# Case Study: An Antibody Fv Against a Thiamine-Phosphate Synthase

The target was thiamine-phosphate synthase from Deferribacterales, an enzyme of vitamin B1 synthesis; the sequence shown may be one domain of it.

Target: MCSKYRQKISHYLKLYLILETDMLKIPLEEFIPQVVSGGVTAIQLRDKKLTAKQRYENGLKIKEFIKDKDIMITVNDRLDLALALEIDAIHVGVKDIPPYVIKELYPDILVGYSCNNFEDLEVAEKSKVSYIGVGPAFLTSTKDDLRPLIGPDGIKEIISKTDIPSVAIGGINLQNCHQLVDTGVKGVAVSSEICRSPNPYETAKKFREFFP

The binder was an antibody Fv, a paired VH and VL, numbered sequentially along each chain as shown.

Starting design (the first parent): VH: EVQLQESGPSLVKPSQTLSLTCSVTGDSVTSEAWSWIRKFPGNKLEYMGYISSSGKTLYHPSLKSRISITRDTSKNQYYLQLNSVTTEDTATYYCASLLGEVWGAGTTVTVSS VL: DIVLTQSPATLSVTPGDSVSLSCRASQSIGTNLHWYQQKSHESPRLLIKYASTLESGIPSRFSGSGSGTDFTLSINSVETEDFGMYFCQQIYTDRITFGGGTKLEIK

All structures here were computed, and so was every verdict on whether a mutation raised, lowered or preserved binding; nothing was measured.

The modelled site was made mostly of target loops, with a helical edge. VH Glu32 formed a hydrogen bond to target Ser141 and a salt bridge with target Arg196. VH Leu98 and Leu99, with VL Ile96, packed on target Leu139, while VH Lys56 packed on target Leu146 despite lying near the like-charged Lys95. On the VL side, Thr31 and Asn32 met target His178, Gln179 and Phe138, Tyr50 and Thr53 covered Asn173, Gln175 and Asn176, Tyr92 reached Asp153, and Asp94 held the backbone of Leu149.

1. In the VL I91L, D94Y variant, the predicted interaction with the target was greatly weakened, and the parent was kept. Both residues lie in CDR-L3. Leu91 packed on target Leu139, which Ile91 had only grazed. Asp94 had packed on target Leu149 and formed a hydrogen bond to its backbone; Tyr94 packed on Leu139, Pro148 and Leu149 but bonded to the backbone of Arg147 instead. VH Leu99 also lost its packing on Leu139. The lost bond to Leu149 may have mattered, though the two mutations cannot be separated.

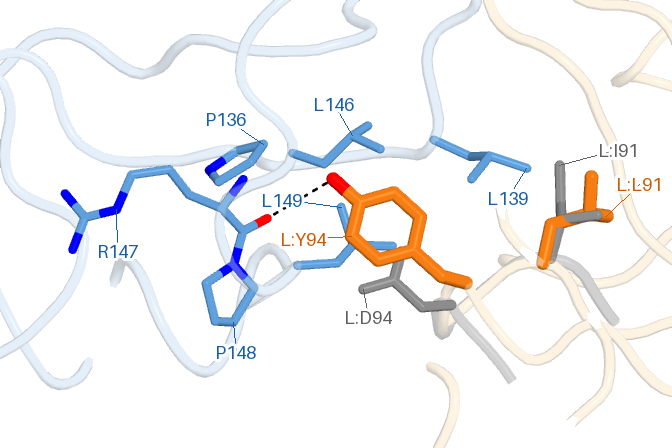
Close-up of VL D94Y and I91L, with the old side chains in gray, the new ones in orange, and target residues Pro136, Leu139, Leu146, Arg147, Pro148 and Leu149 in blue. The close-ups each come from a single predicted structure, whose polar contacts are dashed; only those that persist from model to model count as bonds in the text.

2. The computed effect of VL Y50F on binding was strongly unfavorable, so the parent stood. In CDR-L2, Tyr50 had formed a hydrogen bond to target Asn173 and packed on Asn173, Gln175 and Asn176. The model could not place Phe50 reliably, so its contacts are unknown. Phenylalanine keeps the aromatic ring but lacks the hydroxyl, which suggests that the ring alone was not enough beside these polar residues.

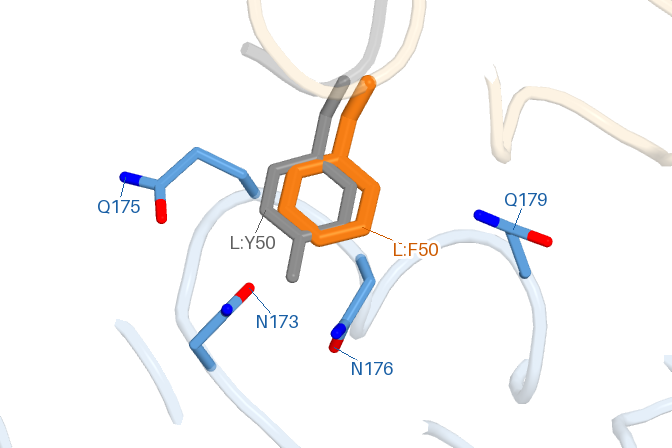
Close-up of VL Y50F with target residues Asn173, Gln175, Asn176 and Gln179.

3. VH S52V, within the binding region of the binder, was predicted to favor binding to the target, and the variant became the new parent. Ser52, in CDR-H2, had made only slight contact with target Lys143. Val52 packed on target Leu146. The likely reason is that a nonpolar side chain suits a leucine better than a small polar one does.

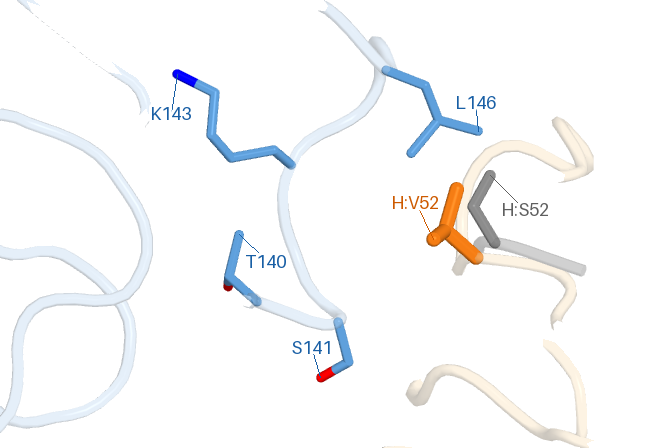
Close-up of VH S52V with target residues Thr140, Ser141, Lys143 and Leu146.

4. The model suggested that VH A33V with VL R95I left affinity for the target higher than before, and both mutations were carried forward. In CDR-H1, Ala33 had packed on target Ser141; Val33 packed on Ser141 and Lys143 and shared a backbone-to-backbone hydrogen bond with Ser141. Nearby, VH Val52 gained packing on Lys143 and Asp144. VH Ser53 exchanged its hydrogen bonds with Ser141 for a backbone-to-backbone bond with Lys143, and VH Ser31 lost a bond from its backbone to Arg196. The larger nonpolar surface of valine may have helped. Position 95, in CDR-L3, had no steady target contact before or after, so the contacts do not reveal its share.

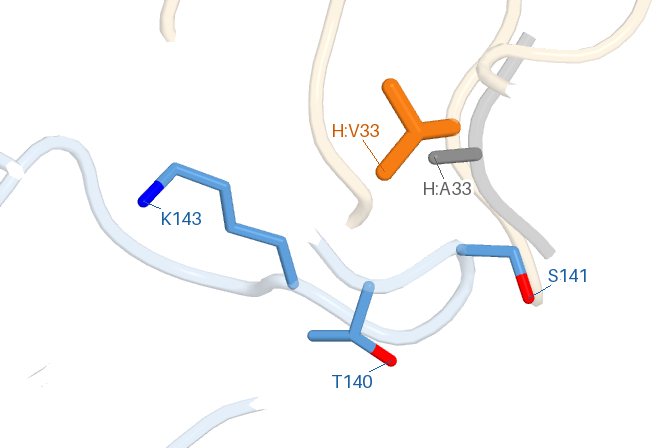
Close-up of VH A33V with target residues Thr140, Ser141 and Lys143.

5. The binder was altered by VH K56D and VL D94Q. Its predicted grip on the target was loosened, and the parent was retained. In CDR-H2, Asp56 kept the packing on target Leu146 and removed the like charge near Lys95. In CDR-L3, Gln94 packed on Pro148 and Leu149, but its hydrogen bond went to the backbone of Arg147 rather than that of Leu149. VH Leu58 gained packing on Leu146, while VL Tyr92 lost its bond to Asp153. The shifted bond at position 94 is one possible cause; the pairing leaves the matter open.

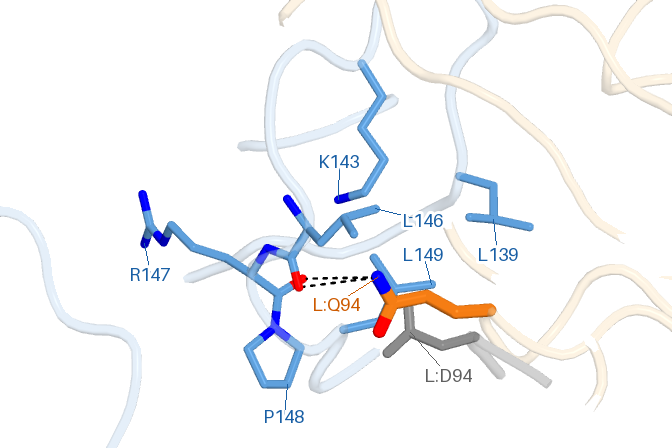
Close-up of VL D94Q with target residues Leu139, Lys143, Leu146, Arg147, Pro148 and Leu149.

6. In the VH S53D, VL D94N variant, the interaction with the target was predicted to be much weaker, and neither mutation was kept. Ser53, in CDR-H2, had bonded to the backbone of target Lys143 through both its own backbone and its side chain. Asp53 formed a salt bridge with target Lys49 instead. Asn94 still packed on Leu149, but its hydrogen bond moved to the backbone of Arg147. VH Leu58 again gained packing on Leu146, and VL Tyr92 again lost Asp153. The new salt bridge apparently did not make up for the bonds lost across the two sites.

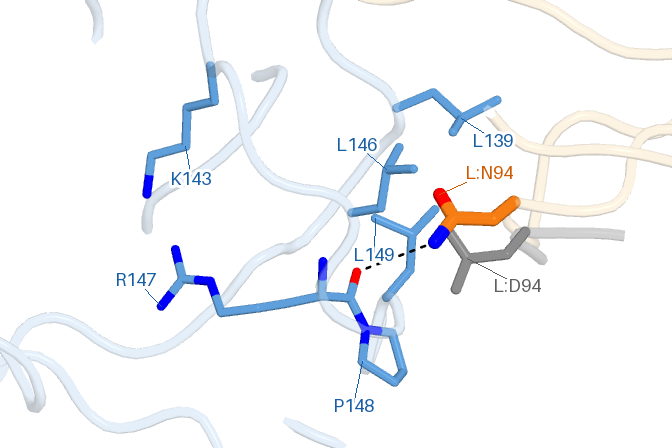
Close-up of VL D94N with target residues Leu139, Lys143, Leu146, Arg147, Pro148 and Leu149.

7. The computed effect of VH V33A with VH K56S on binding was close to null, and the parent was left unchanged. Ala33 kept the backbone bond with target Ser141 but lost the packing on Ser141 and Lys143. Ser56 still packed on Leu146, without a charge near Lys95. VH Leu98 gained packing on Leu139, and VH Leu99 on Thr140. These gains may have offset the loss at position 33, but the pair does not show what either mutation did alone.

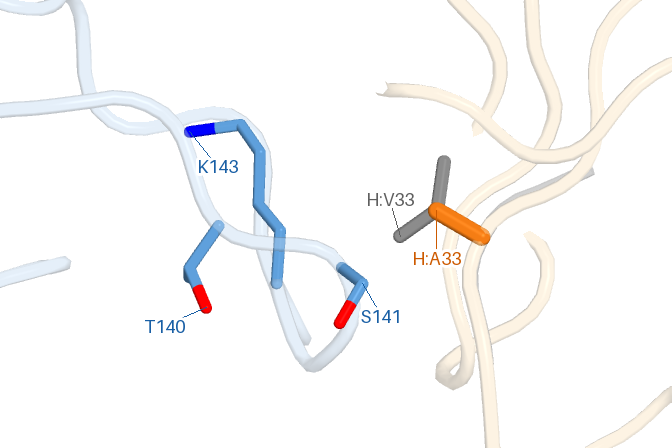
Close-up of VH V33A with target residues Thr140, Ser141 and Lys143.

8. VH T57S and VL Y92S, within the binding region of the binder, were together predicted to favor binding to the target, and both entered the new parent. In CDR-H2, position 57 made only slight contact with target Leu146 before and after. In CDR-L3, Tyr92 had a hydrogen bond to Asp153; Ser92 gave it up and only brushed Leu149. VH Leu98 gained packing on Thr140. The contacts do not clearly explain the improvement, though they imply that the bond to Asp153 was dispensable.

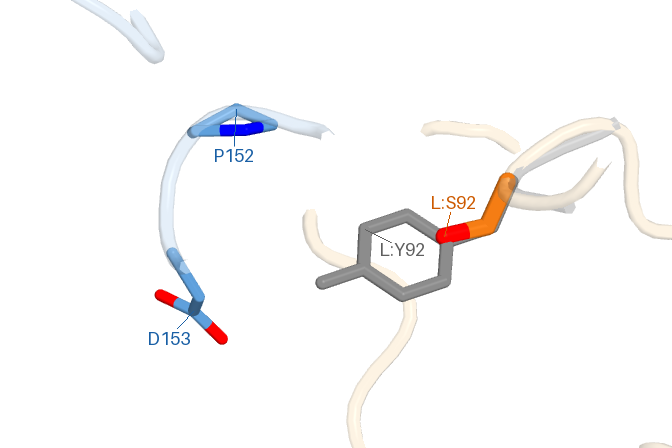
Close-up of VL Y92S with target residues Pro152 and Asp153.

9. The model suggested that VH L98W with VL I29Q left affinity for the target far lower than before, and the parent was kept. Leu98, in CDR-H3, had packed on target Thr140, and Ile29, in CDR-L1, had lightly touched Gln179. Neither new side chain could be placed reliably. Tryptophan is much bulkier than leucine and may not have fitted, but the glutamine could also have contributed.

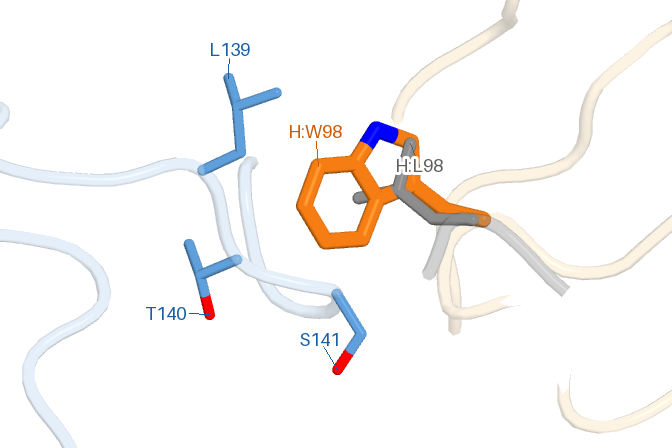
Close-up of VH L98W with target residues Leu139, Thr140 and Ser141.

10. The binder was altered by VL N32S alone. Its predicted grip on the target was loosened, and the parent stayed in place. Asn32, in CDR-L1, had packed on target Phe138 and formed a hydrogen bond to Gln179. Ser32 made only slight contact with both. The shorter side chain probably could not do both jobs.

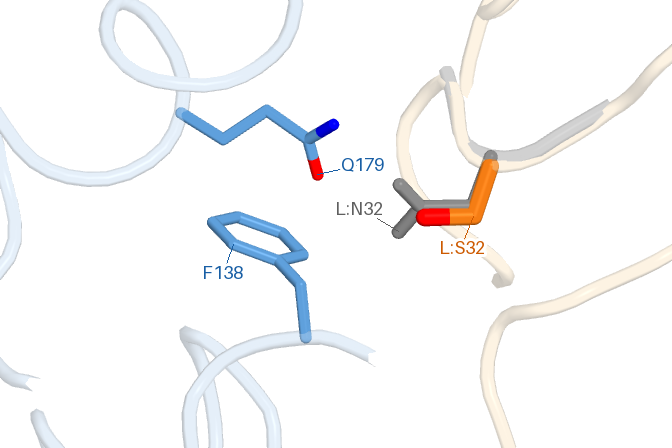
Close-up of VL N32S with target residues Phe138 and Gln179.

11. In the VH Y50Q, VL N32M variant, the predicted interaction with the target was greatly weakened, and the parent was not replaced. VH Tyr50, in CDR-H2, had lightly touched target Leu139 and Lys143; VL Asn32 had its contacts with Phe138 and Gln179. Neither replacement had a dependable modelled position. Methionine has the length that serine lacked but not the amide of asparagine, so a lost bond to Gln179 is a plausible part of the cause.

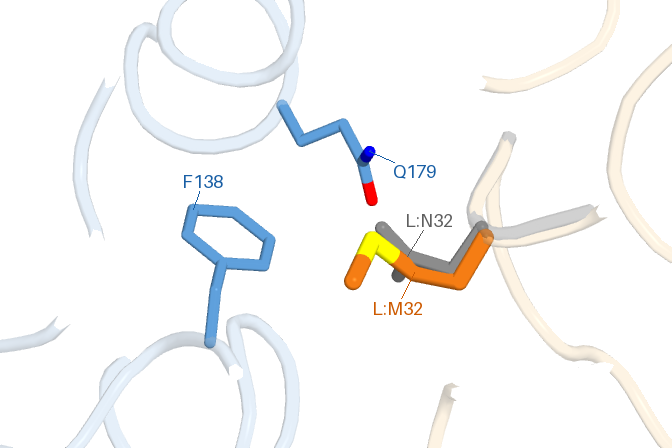
Close-up of VL N32M, laid onto the pose of the parent, with target residues Phe138 and Gln179.

12. The computed effect of VH S31V with VL D94G on binding was strongly unfavorable, and both mutations were dropped. In CDR-H1, Ser31 had lightly touched target Ser141, Thr142 and Arg196; Val31 kept slight contact with Ser141 and Arg196. Gly94, with no side chain to bond to the backbone of Leu149, merely skimmed Leu139 and Leu149. VH Ser53 gained packing on Asp144. The loss of the Asp94 side chain probably contributed, although position 31 changed too.

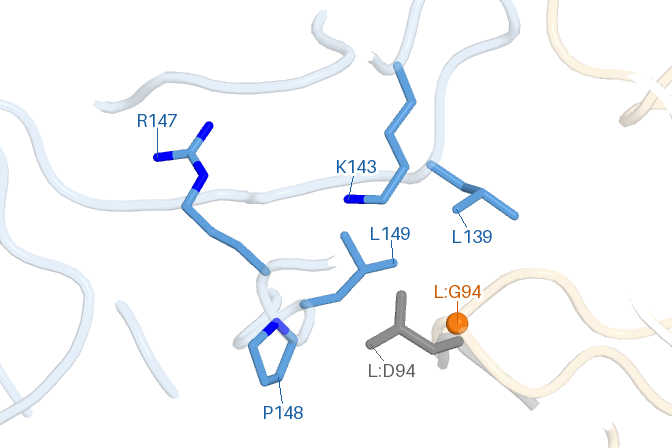
Close-up of VL D94G with target residues Leu139, Lys143, Arg147, Pro148 and Leu149.

13. VL T31K, within the binding region of the binder, was predicted to disfavor binding to the target, and the parent was kept. Thr31, in CDR-L1, had formed hydrogen bonds to target His178 and Gln179 and packed on His178. Lys31 kept only the packing, while VH Ser53 gained packing on Asp144. The long, charged side chain seems to have been a poor substitute for a small hydroxyl-bearing one.

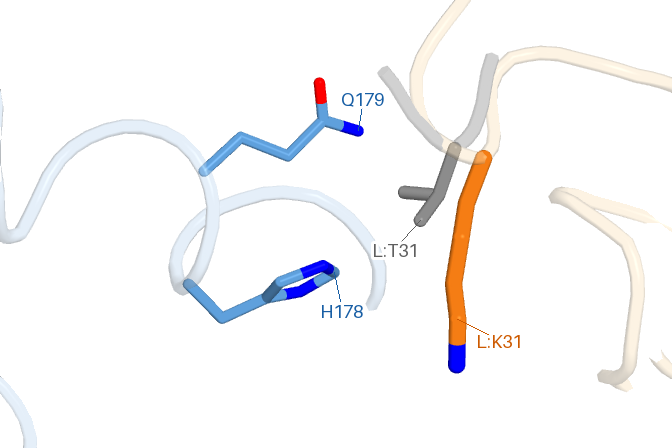
Close-up of VL T31K with target residues His178 and Gln179.

14. The model suggested that VH L58W with VH L99E left affinity for the target far lower than before, and the parent stood. Leu58, in CDR-H2, had packed on target Leu146; Leu99, in CDR-H3, had lightly touched Leu139 and Ser141. Neither new side chain was placed with confidence. A charged glutamate is an unlikely partner for Leu139, but the added bulk at position 58 may have been just as harmful.

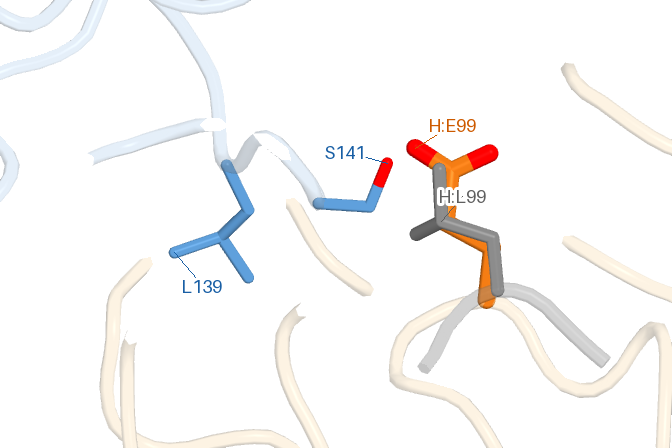
Close-up of VH L99E with target residues Leu139 and Ser141.

The best design was therefore the parent from the eighth variant, carrying VH A33V, S52V and T57S with VL Y92S and R95I. Its predicted binding was far better than that of the starting design.

Final design: VH: EVQLQESGPSLVKPSQTLSLTCSVTGDSVTSEVWSWIRKFPGNKLEYMGYIVSSGKSLYHPSLKSRISITRDTSKNQYYLQLNSVTTEDTATYYCASLLGEVWGAGTTVTVSS VL: DIVLTQSPATLSVTPGDSVSLSCRASQSIGTNLHWYQQKSHESPRLLIKYASTLESGIPSRFSGSGSGTDFTLSINSVETEDFGMYFCQQISTDIITFGGGTKLEIK

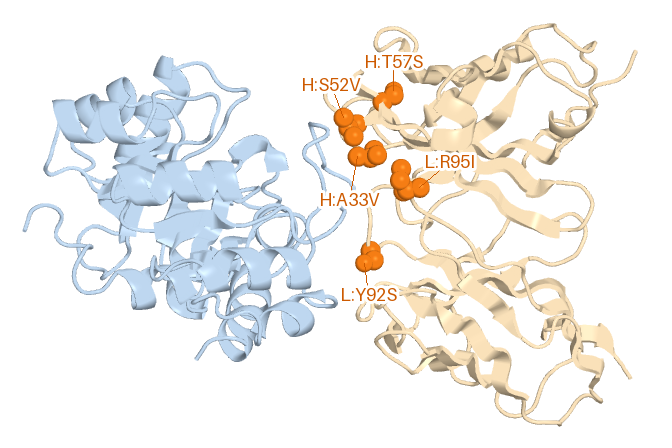
The whole final complex, with the target in pale blue, the binder in pale orange, and the side chains that differ from the start as orange spheres.

What this target wants from a binder, as far as the predictions show, is nonpolar VH contacts joined to precise polar VL contacts. At VH 52 they favor valine, tested alone, over target Leu146 and Lys143. At VH 33 a small nonpolar residue serves: valine arrived in an improved pair, and a return to alanine, paired with K56S, changed little. They favor keeping serine at VH 53 for the backbone of Lys143, and leucine at VH 58, 98 and 99, though the replacements there were tested only in pairs. VH Glu32, facing Ser141 and Arg196, was never varied.

On VL, the clearest requirements are tyrosine at 50, asparagine at 32 and threonine at 31, each supported by a mutation made alone. Aspartate at 94 is favored as well: tyrosine, glutamine, asparagine and glycine all accompanied losses, and none kept the bond to the backbone of Leu149, though each came with a second mutation. Position 92 tolerates serine. The predictions advise against trading these fitted polar groups for bulk, a new charge or a merely similar shape, and against assuming that a new contact will repay a lost one.